A tyrosine is the only aromatic residue in a helical patch on the target, a bacterial RNA-binding protein. The patch also offers leucines and isoleucines, along with polar and mostly positive charged side chains.

Target sequence: MKELLEYILKGILGEGGFYVTEEIDGEFVRLIIKVEPPENAGIVIGKGGATIKAIRNILRVKATLEKKGVSVNLAE

Starting design, an 88-residue minibinder: SEEEVKARLLRFIVKAHRDDEEMIIVALVGYFSIKSGPEDFPEYIEKARRYIKARGPKVIADILLDLIDRGIYDIEEIERELERRLGQ

Predicted starting complex, target first:
Amino acid sequence: MKELLEYILKGILGEGGFYVTEEIDGEFVRLIIKVEPPENAGIVIGKGGATIKAIRNILRVKATLEKKGVSVNLAE
Amino acid sequence: SEEEVKARLLRFIVKAHRDDEEMIIVALVGYFSIKSGPEDFPEYIEKARRYIKARGPKVIADILLDLIDRGIYDIEEIERELERRLGQ
């Protein structure tokens, strides 16, 4: 799941414009996006949250395949 | 639109992972559900697996890219186009 999120963010922000942390709690995976510089966080969110919603939906497909839960949030 | 944003992300995934079966399943399920919610994911996963088993991920990926570029978002139309192209 972390690798998929990194591919998506690379397409949005370019290489080096972000960092992803992954915390695994049993069947649940928590992904946190740290955007660099922080003012670019709006690019990941998108108008009306459309981009972050799409990201969450796509990651949830991957999570369903792995029979896991997932959350995707931006740091701060 | 949310549909266009999601389709663009799916397009990016497909282009990067054309021969990765699991990633093409993810993209296809995301595309099947572009107007719906996660309650349909299990059904769409099984459907996606059948298409990929029939022709492989590269063929499916190329069809996905074309359909996304044409702005086709209705599940019934998506399935009709897939069946048409794979049946020929």

Each trial edits the incumbent, the best design so far. All structures and binding effects here are computed rather than measured, so they may be mistaken.

## Trial 1

What does Phe12Arg, in the binder's first helix, do?

Result: Computed binding goes up. Phe12 rests against target Tyr7 and Gly11, whereas arginine keeps the Gly11 contact and makes a backbone hydrogen bond with Tyr7. Its long chain and polar tip probably suit this spot better than a ring. The edit is carried forward.

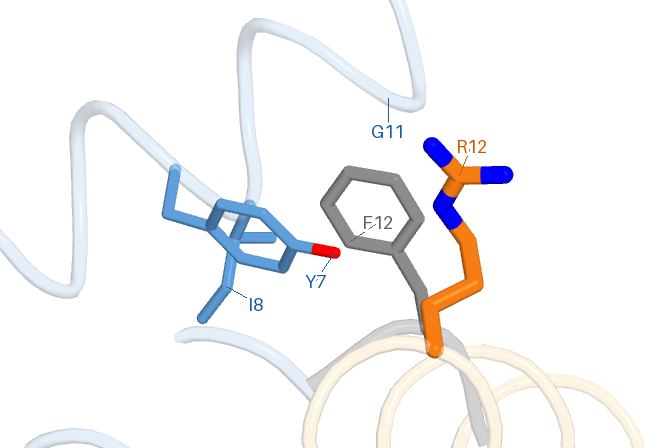
Phe12Arg beside target Tyr7, Ile8 and Gly11, with the old side chain gray, the new one orange and target residues blue. The close-ups each come from a single predicted structure, whose polar contacts are dashed; a bond that most other predictions lack is treated as absent in the text.

## Trial 2

How do Arg12Thr and Ile13Trp fare together in the first helix?

Result: The pair comes out far behind in the prediction. Threonine holds neither of the arginine's contacts. Tryptophan keeps the isoleucine's contacts with target Leu4, Tyr7 and Ile8 but loses Ile58. Either the shorter residue 12 or the bulkier residue 13 could be responsible.

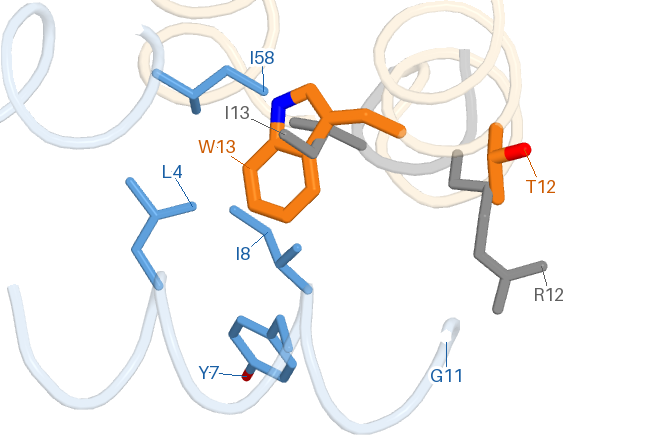
Arg12Thr and Ile13Trp with target Leu4, Tyr7, Ile8, Gly11 and Ile58.

## Trial 3

What follows when Glu22Asp shortens an acid in the second helix?

Result: Predicted binding is about the same, and the incumbent stays. Glu22 forms a salt bridge with target Lys62 but lies near the negative Glu66. Aspartate leaves both and only grazes target Leu65, so losing an attraction may be offset by losing a repulsion.

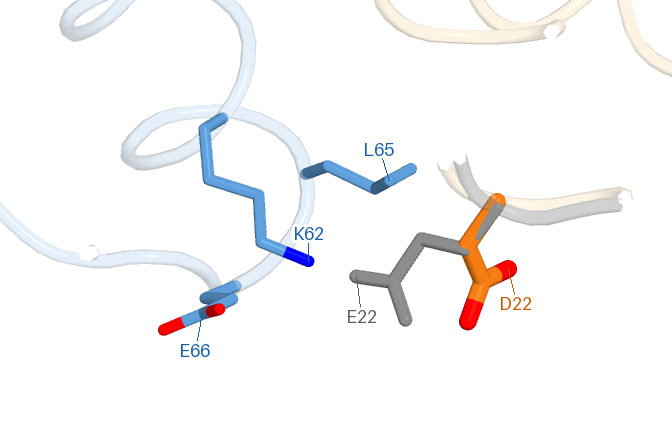
Glu22Asp with target Lys62, Leu65 and Glu66.

## Trial 4

Gly30Met adds a side chain to the second helix. What is the effect?

Result: The modelled interface deteriorates. Glycine just brushes target Val61, while methionine presses against Asn57, Ile58 and Val61. Binder Lys6, however, loses its contacts with target Asn57 and Ile58, including a hydrogen bond. The added bulk seems to displace existing interactions.

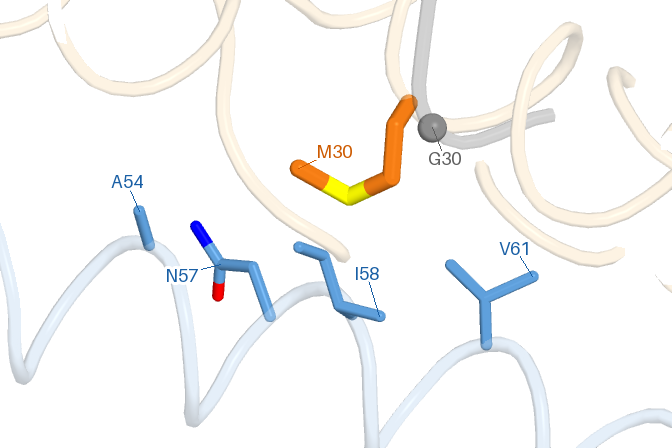
Gly30Met with target Ala54, Asn57, Ile58 and Val61.

## Trial 5

How does Glu39Asp, in the third helix, compare with the incumbent?

Result: Computed binding holds roughly level, and the edit is not kept. Neither acid has a lasting contact with the target and the charge is unchanged, which probably explains the indifference.

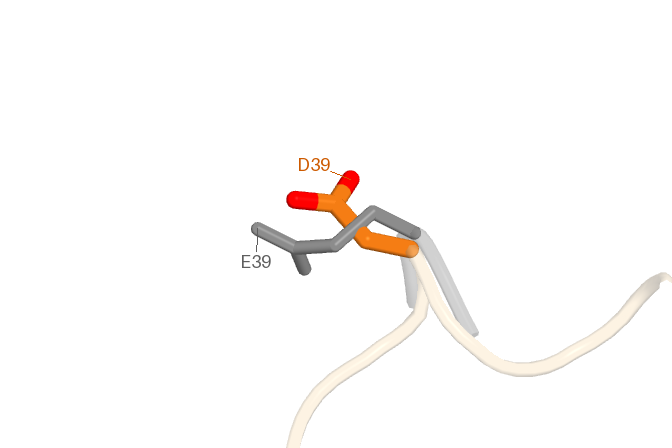
Glu39Asp, with no target residue near enough to draw.

## Trial 6

What happens when Glu22Ile puts a hydrophobic residue in the second helix?

Result: The design is a poorer predicted binder. Isoleucine lies against target Lys62 but cannot form the glutamate's salt bridge. Aspartate loses that bridge without penalty, so the cost may instead come from removing negative charge or placing a greasy group among charged neighbours.

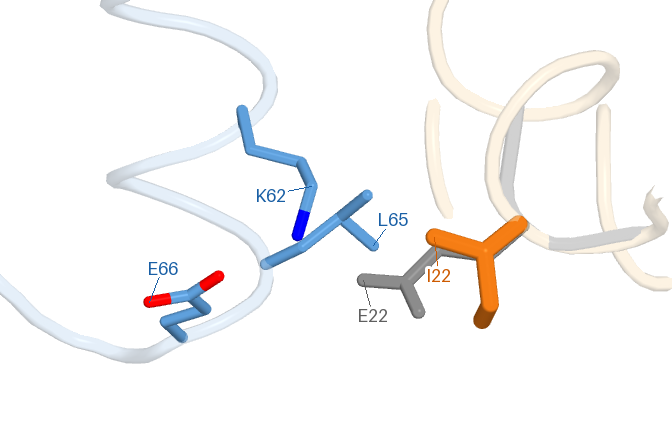
Glu22Ile with target Lys62, Leu65 and Glu66.

## Trial 7

Leu10Phe exchanges one hydrophobic residue for another in the first helix. How does it fare?

Result: Computed binding goes down sharply. Both side chains meet target Ile58, but binder Lys6 loses its hydrogen bond to target Asn57 and its own Ile58 contact, and binder Ile13 parts from target Tyr7. The broad ring may shift how the helix sits.

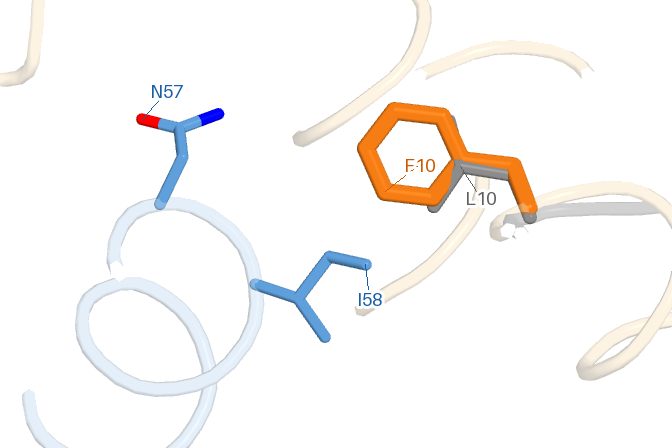
Leu10Phe with target Asn57 and Ile58.

## Trial 8

What comes of swapping charges between two helices with Arg12Glu and Glu22Arg?

Result: The design is predicted to bind more weakly. Glu12 gives up the arginine's contacts with target Tyr7 and Gly11. Arg22 reaches target Leu65 but replaces the salt bridge to Lys62 with two positive charges close together. Either change could hurt, although net charge is preserved.

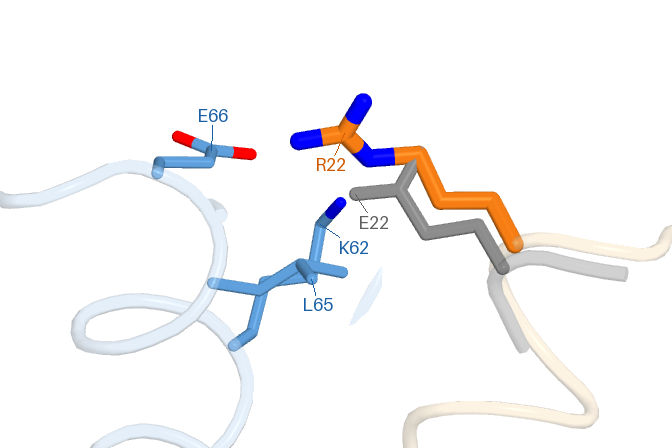
Glu22Arg with target Lys62, Leu65 and Glu66.

## Trial 9

What does Leu10Pro do in the first helix?

Result: It comes out behind in the prediction. Proline still touches target Ile58, but binder Val5 loses target Thr51, and binder Lys6 loses target Ala54 and the hydrogen bond to Asn57. Proline lacks the amide hydrogen that a helix uses, so distortion may outweigh the contacts gained elsewhere.

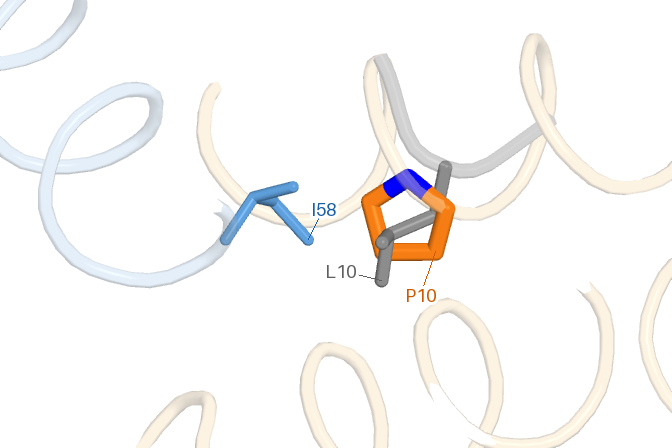
Leu10Pro with target Ile58.

## Trial 10

Ile25Val trims a side chain in the second helix. What changes?

Result: The prediction scarcely moves, and the incumbent stands. Valine meets target Leu65 as isoleucine does, so either seems large enough. Binder Glu22 loses both its salt bridge with target Lys62 and its closeness to Glu66, again with no evident net cost.

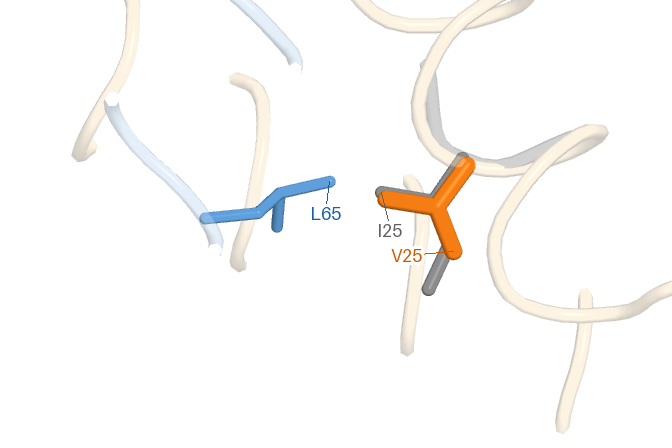
Ile25Val with target Leu65.

## Trial 11

How does Leu10Phe fare alongside Val26Asp in the second helix?

Result: The modelled interface deteriorates severely, and no reliable bound arrangement emerges. In the incumbent, Leu10 meets target Ile58, and Val26 sits against target Val61 and Lys62. Burying an acid there may be costly, but Leu10Phe is already very damaging alone, so the aspartate's share is unknown.

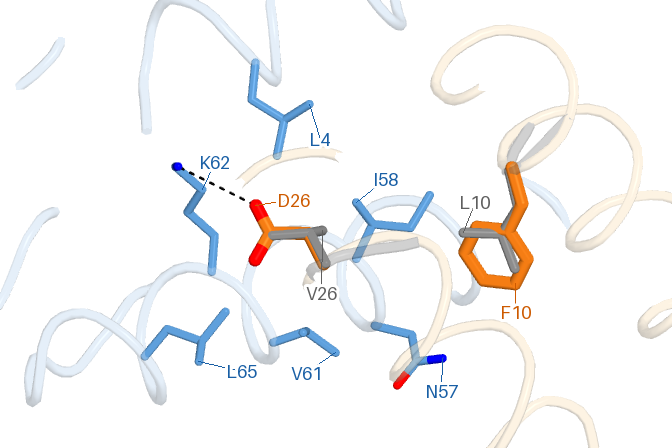
Leu10Phe and Val26Asp with target Leu4, Asn57, Ile58, Val61, Lys62 and Leu65.

## Trial 12

What is the effect of Gly30Ala in the second helix with Phe41Tyr in the third?

Result: Computed binding goes down. Alanine adds faint contacts with target Asn57 and Ile58. Tyrosine keeps the phenylalanine's contacts with target Arg60, Val61 and Thr64 and adds a hydrogen bond to Asn57. Binder Lys6 loses target Ile58, but that also happens harmlessly in trial 5, so the contacts do not explain the decline.

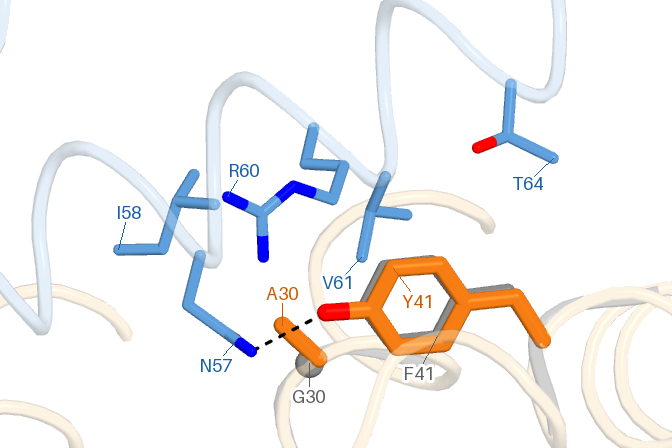
Gly30Ala and Phe41Tyr with target Asn57, Ile58, Arg60, Val61 and Thr64.

## Trial 13

Where does Arg12Val, in the first helix, leave the design?

Result: It is a poorer predicted binder. Valine touches target Tyr7 but lacks the hydrogen bond and the Gly11 contact. Phenylalanine, threonine and glutamate also miss that bond, which suggests that it contributes to arginine's advantage.

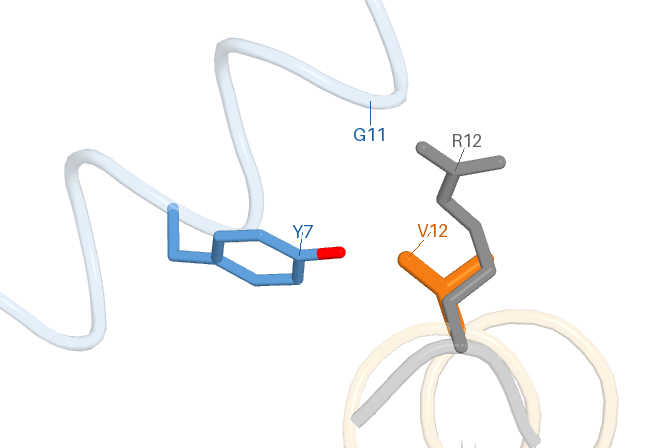
Arg12Val with target Tyr7 and Gly11.

## Trial 14

Lys6Glu reverses a charge in the first helix. What follows?

Result: The design is predicted to bind more tightly and becomes the incumbent. Glutamate keeps the lysine's contacts with target Ala54 and Asn57, including the hydrogen bond, but not Ile58. Binder Ser33 also gains a hydrogen bond to target Asn57. An acid plausibly suits a target helix bearing Lys53 and Arg60, although no new salt bridge appears.

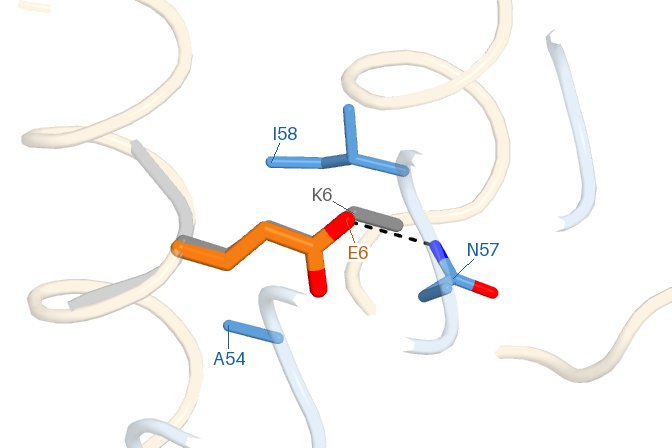
Lys6Glu with target Ala54, Asn57 and Ile58.

## Trial 15

What does Gly30Ala do by itself?

Result: Computed binding is essentially unchanged, so the incumbent remains. Glycine skims target Asn57 and Val61, and alanine adds only a light touch on Ile58. This points to Phe41Tyr as the likelier liability in trial 12, though that design still has Lys6.

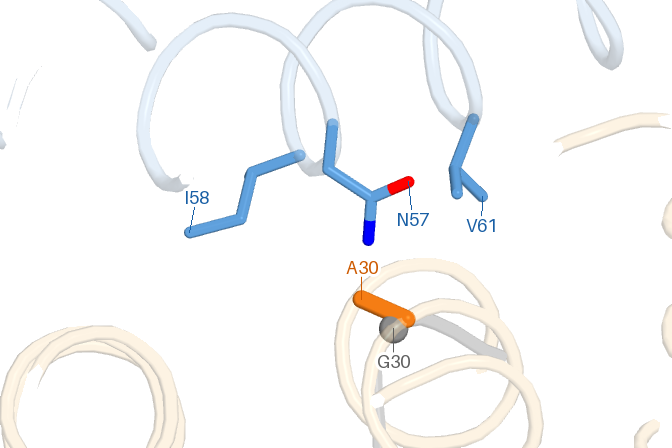
Gly30Ala with target Asn57, Ile58 and Val61.

## Trial 16

How does Gly30Ala fare with Phe32Met, also in the second helix?

Result: The modelled interface improves, and both edits are carried forward. Ala30 makes the same light contacts as before, and neither residue at binder position 32 steadily touches the target. Since alanine alone is neutral, Phe32Met appears to matter, by itself or in combination. The contacts do not show why.

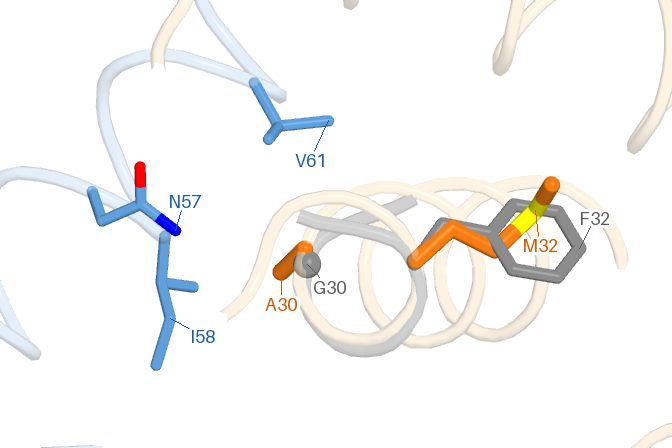
Gly30Ala and Phe32Met with target Asn57, Ile58 and Val61.

## Trial 17

What do Val5Tyr and Leu10Glu do together in the first helix?

Result: The design is predicted to bind far more weakly. Tyrosine keeps the valine's contact with target Ala50 but loses Thr51, while glutamate takes leucine's place against target Ile58. A charge on that hydrophobic residue is a likely cost, but the two edits are not tested separately.

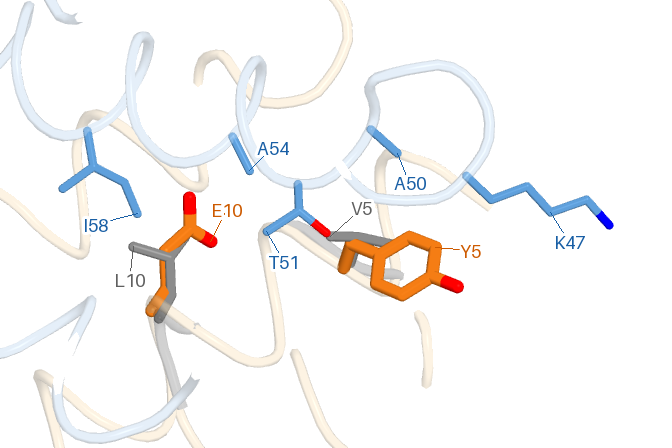
Val5Tyr and Leu10Glu with target Lys47, Ala50, Thr51, Ala54 and Ile58.

## The final design

The best design comes from trial 16 and carries Lys6Glu, Phe12Arg, Gly30Ala and Phe32Met. It is a far better predicted binder than the start, with a confidently modelled interface.

Final sequence: SEEEVEARLLRRIVKAHRDDEEMIIVALVAYMSIKSGPEDFPEYIEKARRYIKARGPKVIADILLDLIDRGIYDIEEIERELERRLGQ

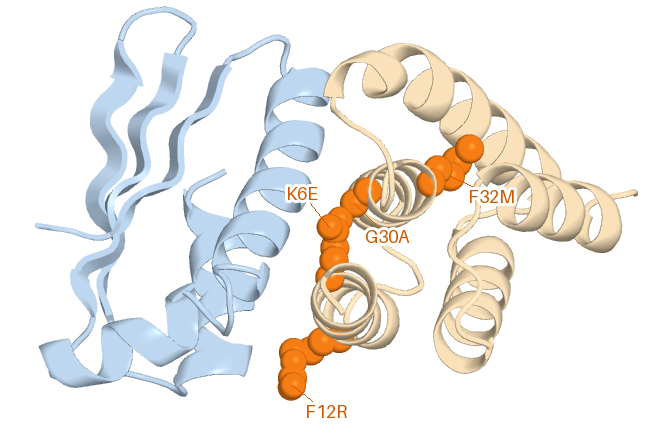
The final complex, with the target pale blue, the binder pale orange and side chains that differ from the start as orange spheres.

## What this target wants

The predictions favor a hydrophobic centre built from aliphatic side chains. Binder Leu9, Leu10 and Ile13 gather around target Ile58, while binder Ile25, Val26 and Val29 cover target Val61, Lys62 and Leu65. From the third helix, Pro38, Phe41 and Ile45 extend the cover to target Arg60 and Thr64. Several of these positions are never edited, so their roles rest on modelled contacts alone.

Around that centre, the predictions favor arginine at binder position 12, hydrogen bonded to target Tyr7, and glutamate at position 6, hydrogen bonded to target Asn57. Binder Glu2 pairs with target Lys53. Either acid serves at binder position 22, isoleucine or valine at 25, and glycine or alanine at 30, with methionine at 32 favored alongside the alanine.

They argue against replacing binder Leu10 with a ring or proline, adding a long side chain at position 30, or putting a hydrophobic residue at 12 or 22. Acids at 10, 12 or 26, threonine at 12, arginine at 22, tryptophan at 13 and tyrosine at 5 or 41 are also suspect, though each appears only in a paired edit.